# Tuning a minibinder against an Actinomycetes SnoaL-like domain-containing protein

The target is a SnoaL-like domain-containing protein from Actinomycetes.

Target sequence: MTETTTRSETPAGHRLGQYVRFWNAPTEQEQLELAAAAFADGVEYRAEIGILSGTQALMDFRNQFVAHLGGAALRLRERPRVHHDRARLRWQILTEDGDGAPFATGTDVLHLDEDGRITSVTAFLDQAPEGFEPAAHH

Starting binder sequence: MSFDEKEVLDKAEKRYVEFAKENNIDPDEVKRLFRFMKKNVDSNERVKKFVKYLKTAKSDREIQTSLLPMQYLFGQ

Every structure and binding outcome described here is a computational prediction, not a measurement.

## 1. Position 26

Asparagine in place of the binder's Asp26 is predicted to be harmless but no better, so the starting design remains the baseline. Neither version of this loop residue touches the target steadily, which may explain why its charge matters little.

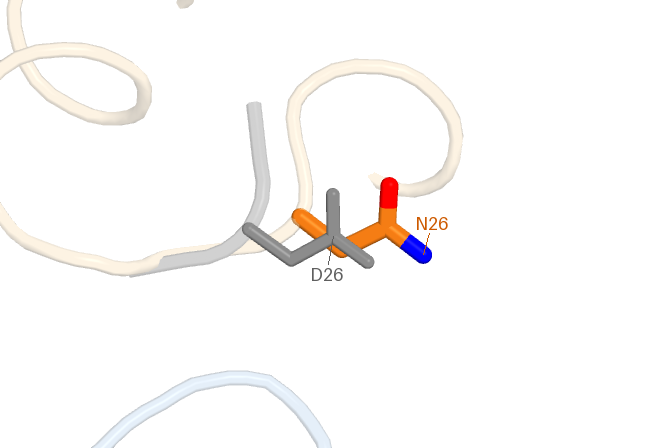
Asparagine (orange) in place of Asp26 (gray), with no target residue (otherwise blue) near enough to draw. Here and below, any dashes link polar atoms that lie close in one sampled model; the discussion ignores those that don't recur across predictions.

## 2. Position 57

With valine in place of Ala57, the candidate matches the baseline in silico and is not kept. This binder loop position makes no lasting target contact before or after, so the added bulk presumably has nothing to grip.

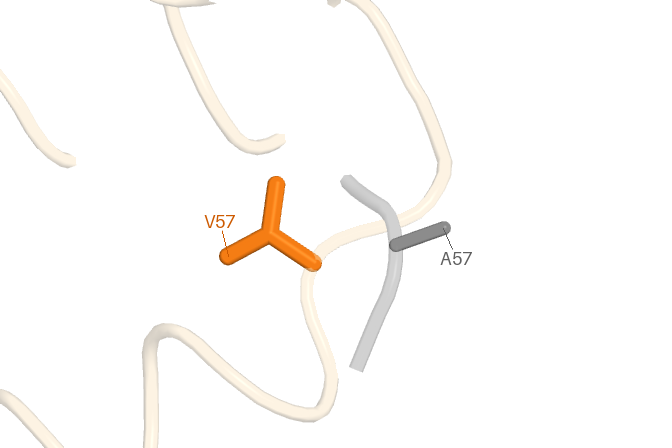
Valine in place of Ala57, with no target residue in range.

## 3. Positions 29, 68 and 72

This candidate combines leucine in place of Glu29, histidine in place of Leu68 and methionine in place of Tyr72. It outperforms the baseline in silico and replaces it.

On helix 2, Glu29 only grazes target Ile49, whereas leucine rests against both Ile49 and Glu48, plausibly suiting their hydrophobic and acidic character better than a carboxylate. On helix 4, histidine keeps leucine's contacts with target Tyr45, Ile49, Leu52 and Phe61, exchanging Ala47 for Gly50. Methionine gives up tyrosine's hydrogen bond to target Tyr45 but still lies against aromatic Phe61, Phe65 and Trp91. No single substitution can be credited.

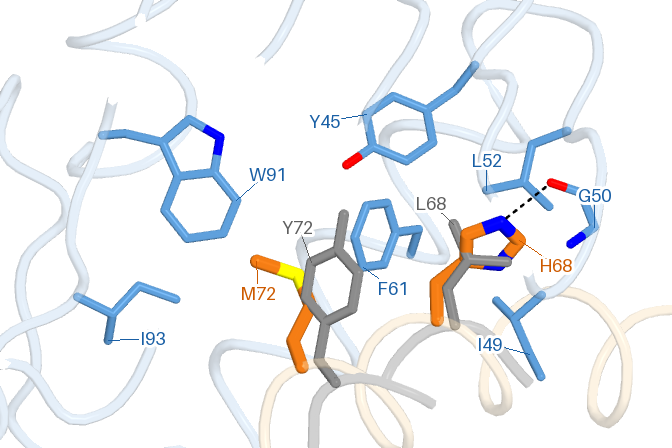
Methionine in place of Tyr72 and histidine in place of Leu68, near target Tyr45, Ile49, Phe61 and Trp91.

## 4. Positions 61, 62 and 71

Leucine in place of Arg61, serine in place of Glu62 and lysine in place of Gln71 are together predicted to be very harmful, and the baseline stands.

Before these helix 4 substitutions, Arg61 forms a salt bridge with target Asp60, Glu62 brushes target Gln64, and Gln71 hydrogen-bonds to target Glu48 while touching Ile49 and Leu125. Afterward, the binder cannot be placed reliably. Losing those polar pairings may contribute, but the effects cannot be separated.

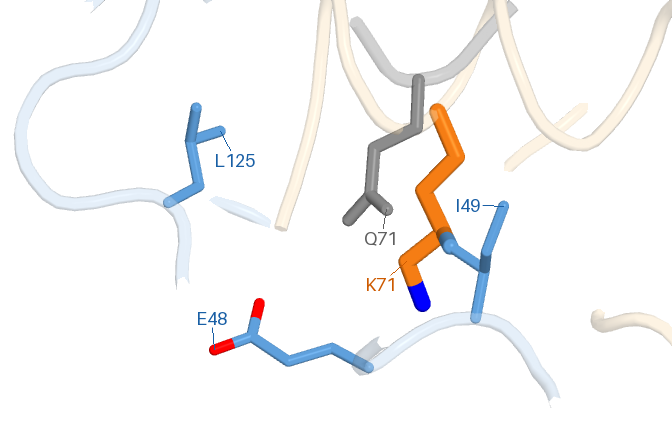
Lysine in place of Gln71, with target Glu48, Ile49 and Leu125.

## 5. Position 62

Histidine in place of Glu62 underperforms in silico and is dropped. Both side chains merely skim target Gln64 from helix 4, so the contacts do not explain the decline.

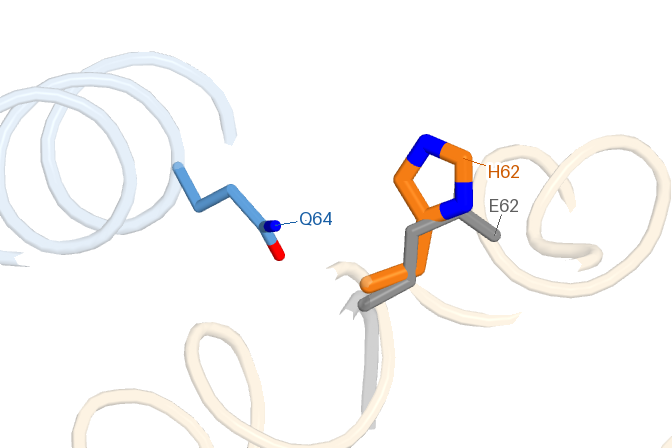
Histidine in place of Glu62, beside target Gln64.

## 6. Position 71

Aspartate in place of Gln71 is predicted to be severely harmful, so glutamine stays. Glutamine hydrogen-bonds to target Glu48 and touches Ile49 and Leu125, while the candidate has no dependable binding arrangement. A short acidic side chain may bring negative charge near Glu48 without reaching any compensating partner.

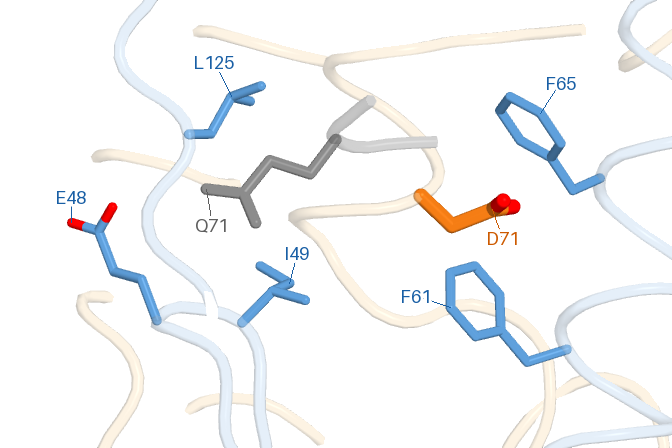
Aspartate in place of Gln71, overlaid on the baseline's pose near target Glu48, Ile49 and Leu125.

## 7. Position 65

Isoleucine in place of Thr65 outperforms the baseline by a wide margin in silico and is carried forward.

Threonine, on helix 4, touches target Asp60 and hydrogen-bonds to target Gln64. Isoleucine loses that bond, keeps Asp60 and reaches target Phe61. Covering an aromatic ring with a larger hydrocarbon side chain probably outweighs the lost polar contact, even though binder Tyr53 also loses its hydrogen bond to target Gln64.

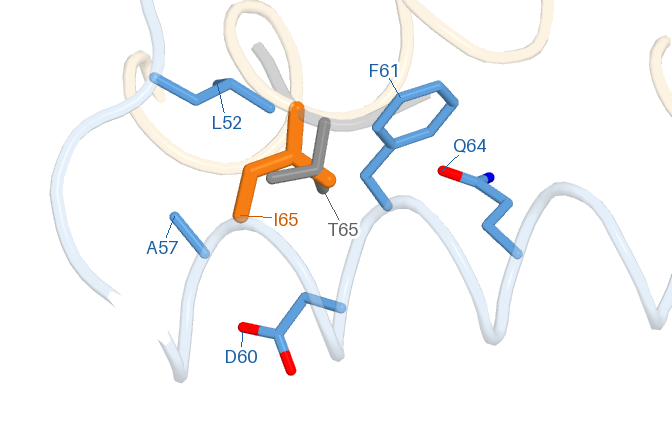
Isoleucine in place of Thr65, among target Leu52, Ala57, Asp60, Phe61 and Gln64.

## 8. Position 71

Glutamate in place of Gln71 is predicted to be strongly harmful and is not adopted. It preserves glutamine's contact with target Ile49 but sets a negative charge beside target Glu48, suggesting uncompensated repulsion. Contacts elsewhere also rearrange, with binder Lys49 no longer resting on target His68.

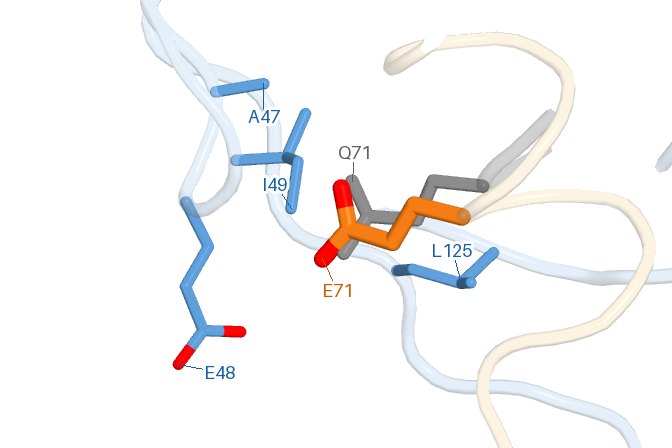
Glutamate in place of Gln71, near target Glu48 and Ile49.

## 9. Position 50

With tyrosine in place of Phe50, the candidate underperforms badly in silico, leaving the baseline unchanged. Either ring on helix 3 meets target His68, but the binder shifts and its Met72 loses contact with target Phe61. In this design, accommodating the added hydroxyl may disturb packing farther away.

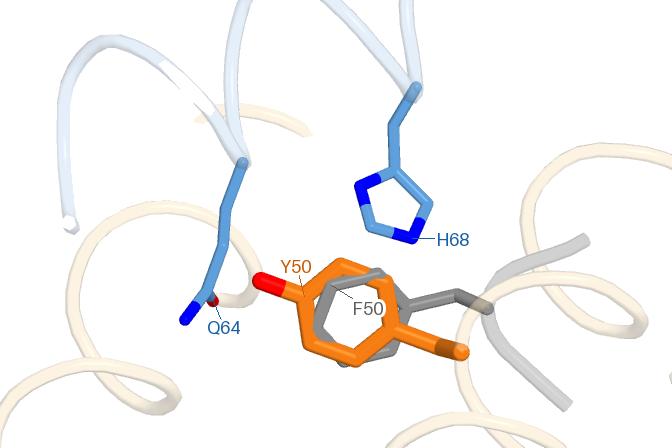
Tyrosine in place of Phe50, beside target Gln64 and His68.

## 10. Position 13

Arginine in place of Glu13 is predicted to be helpful and joins the baseline. Neither residue makes a consistent target contact from helix 1, so the interface offers no direct explanation. The charge reversal might act through overall electrostatics or the binder's own fold.

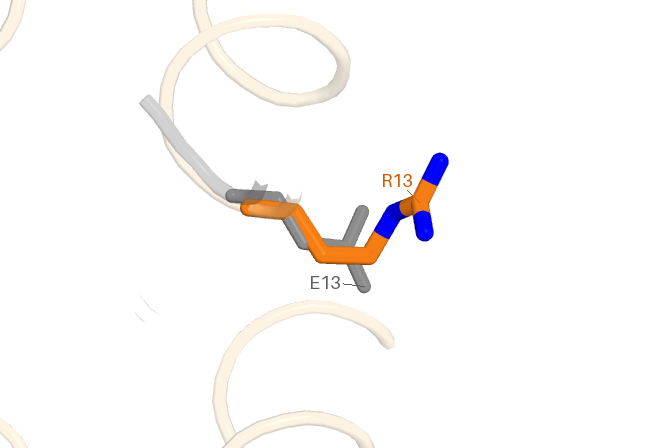
Arginine in place of Glu13, with no target residue close enough to show.

## 11. Positions 25, 69 and 71

Here the binder receives methionine in place of Ile25, valine in place of Pro69 and glutamate in place of Gln71. The combination outperforms the baseline in silico, and all three are retained.

Methionine keeps isoleucine's loop contacts with target Ile49 and Gly50. Valine keeps proline's contacts with target Phe61, Gln64 and Phe65 and adds target His68. It also supplies the backbone amide hydrogen that proline lacks, which may steady helix 4.

Glutamate still sits near the like charge of target Glu48, but now adds a hydrogen bond to the Ile49 backbone. Binder Asp26 and Val30 also engage target Ile49, through a backbone hydrogen bond and packing, respectively. These gains may offset a substitution predicted to be very harmful alone, and they do not show that glutamate itself helps.

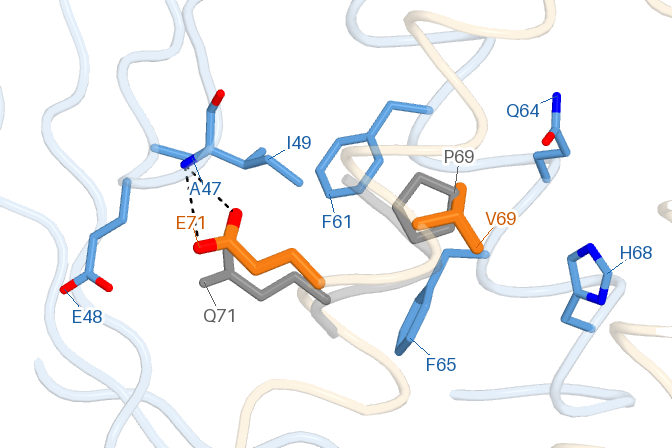
Valine in place of Pro69 and glutamate in place of Gln71, near target Glu48, Ile49, Phe65 and His68.

## 12. Position 29

Isoleucine in place of Leu29 makes no appreciable difference in silico, and leucine remains. Both isomers lie against target Glu48 and Ile49, suggesting that this helix 2 site is indifferent to where the side chain branches.

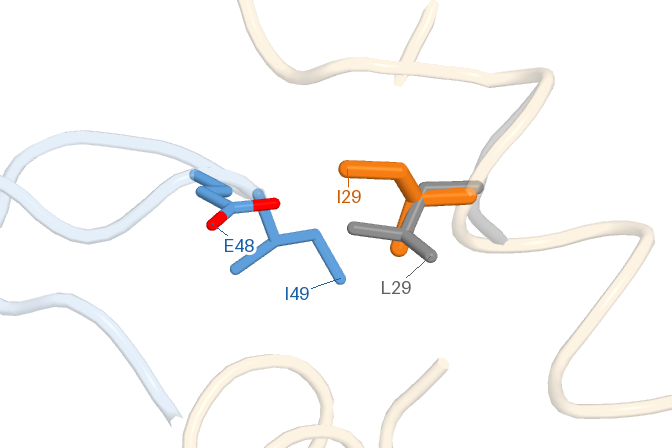
Isoleucine in place of Leu29, beside target Glu48 and Ile49.

## 13. Position 50

Tyrosine in place of Phe50, tried on the current baseline, is predicted to be harmless, though it brings no gain and is not kept. Both rings again contact target His68, this time without the binder shifting. The intervening substitutions may have made the hydroxyl easier to accommodate.

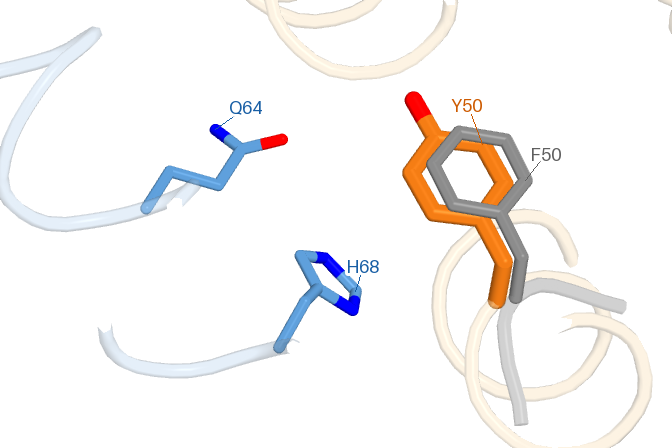
Tyrosine in place of Phe50, with target Gln64 and His68.

## 14. Position 61

A candidate with lysine in place of Arg61 performs about level with the baseline in silico, so arginine stays. Arginine touches target Ala57 and forms a salt bridge with Asp60, whereas lysine hardly reaches Asp60. That bridge therefore seems dispensable, at least while a positive charge remains.

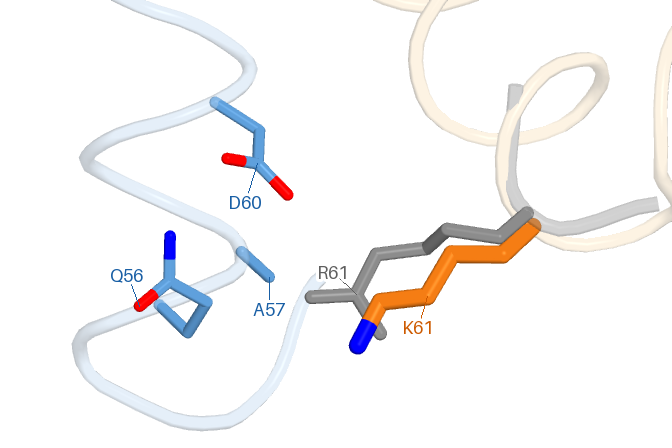
Lysine in place of Arg61, near target Gln56, Ala57 and Asp60.

## 15. Positions 46, 49 and 68

Glutamine in place of Arg46, asparagine in place of Lys49 and isoleucine in place of the binder's His68 are jointly predicted to be harmful. None is kept.

On helix 3, glutamine retains target Leu69 but loses arginine's contact with Phe103 and salt bridge to Asp97. Asparagine loses lysine's hydrogen bonds to the target backbone at Ala67 and His68. On helix 4, isoleucine trades target Ile49 and Ile51 for Tyr45 and Ala47. The shorter reach of the helix 3 residues is a plausible cause, though it is not isolated.

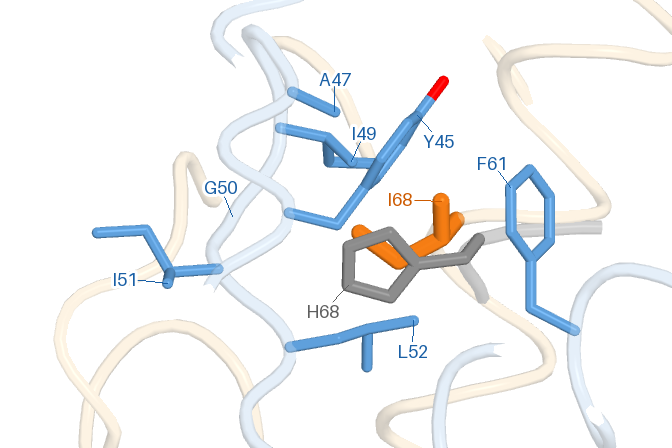
Isoleucine in place of binder His68, among target Tyr45, Ala47, Ile49, Leu52 and Phe61.

## 16. Positions 46, 65 and 69

With tryptophan in place of Arg46, leucine in place of Ile65 and lysine in place of Val69, the candidate underperforms in silico and is set aside.

Tryptophan keeps target Leu69 and gains packing and a backbone hydrogen bond with target His68, but forfeits Phe103 and Asp97. Leucine loses target Phe61 and Gln64, while lysine loses target Phe61 and His68. Withdrawing two hydrophobic contacts from Phe61 may be costly, although any of the substitutions could contribute.

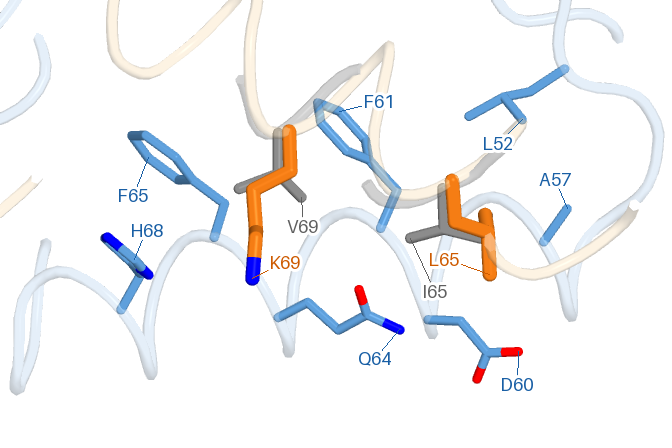
Leucine in place of Ile65 and lysine in place of Val69, near target Phe61, Gln64, Phe65 and His68.

## What the predictions favor

The best design overall is candidate 11, which far outperforms the starting binder in silico. It carries Arg13, Met25, Leu29, Ile65, His68, Val69, Glu71 and Met72.

Final binder sequence: MSFDEKEVLDKARKRYVEFAKENNMDPDLVKRLFRFMKKNVDSNERVKKFVKYLKTAKSDREIQISLHVMEMLFGQ

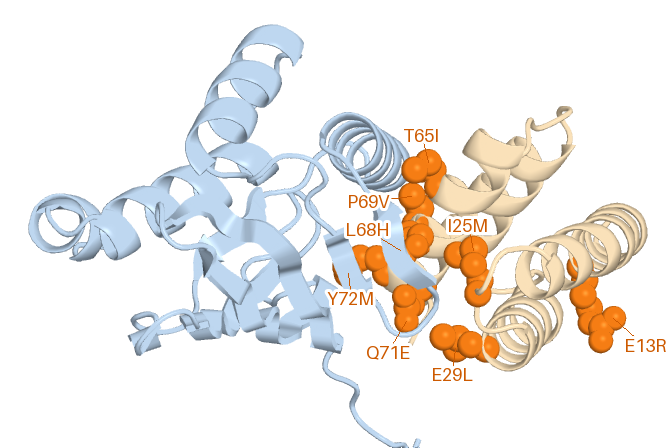
The final complex, with the target pale blue, the binder pale orange and the substituted side chains as orange spheres.

The predictions favor a largely hydrophobic face on binder helix 4, where Ile65, Val69, Met72 and Leu73 cover the target's aromatic Phe61, Phe65, Trp91 and Phe103. Isoleucine at 65 has the clearest individual support. Binder His68 spans target Phe61 and the stretch from Ile49 to Leu52, while nonpolar binder residues 25, 29 and 30 surround target Ile49.

On helix 3, the favored design has long, positive side chains at 46 and 49, reaching target Asp97 and the target backbone, and aromatic rings at 50 and 53 against target His68. Either arginine or lysine serves at binder position 61, and arginine is preferred to glutamate at 13.

The predictions disfavor histidine at 62 and combinations that shorten residues 46 and 49 or pull side chains away from target Phe61. They also disfavor introducing an acid at 71 on its own, next to target Glu48. Glutamate there and tyrosine at 50 both depend on the surrounding sequence, so each needs reassessing whenever the baseline changes.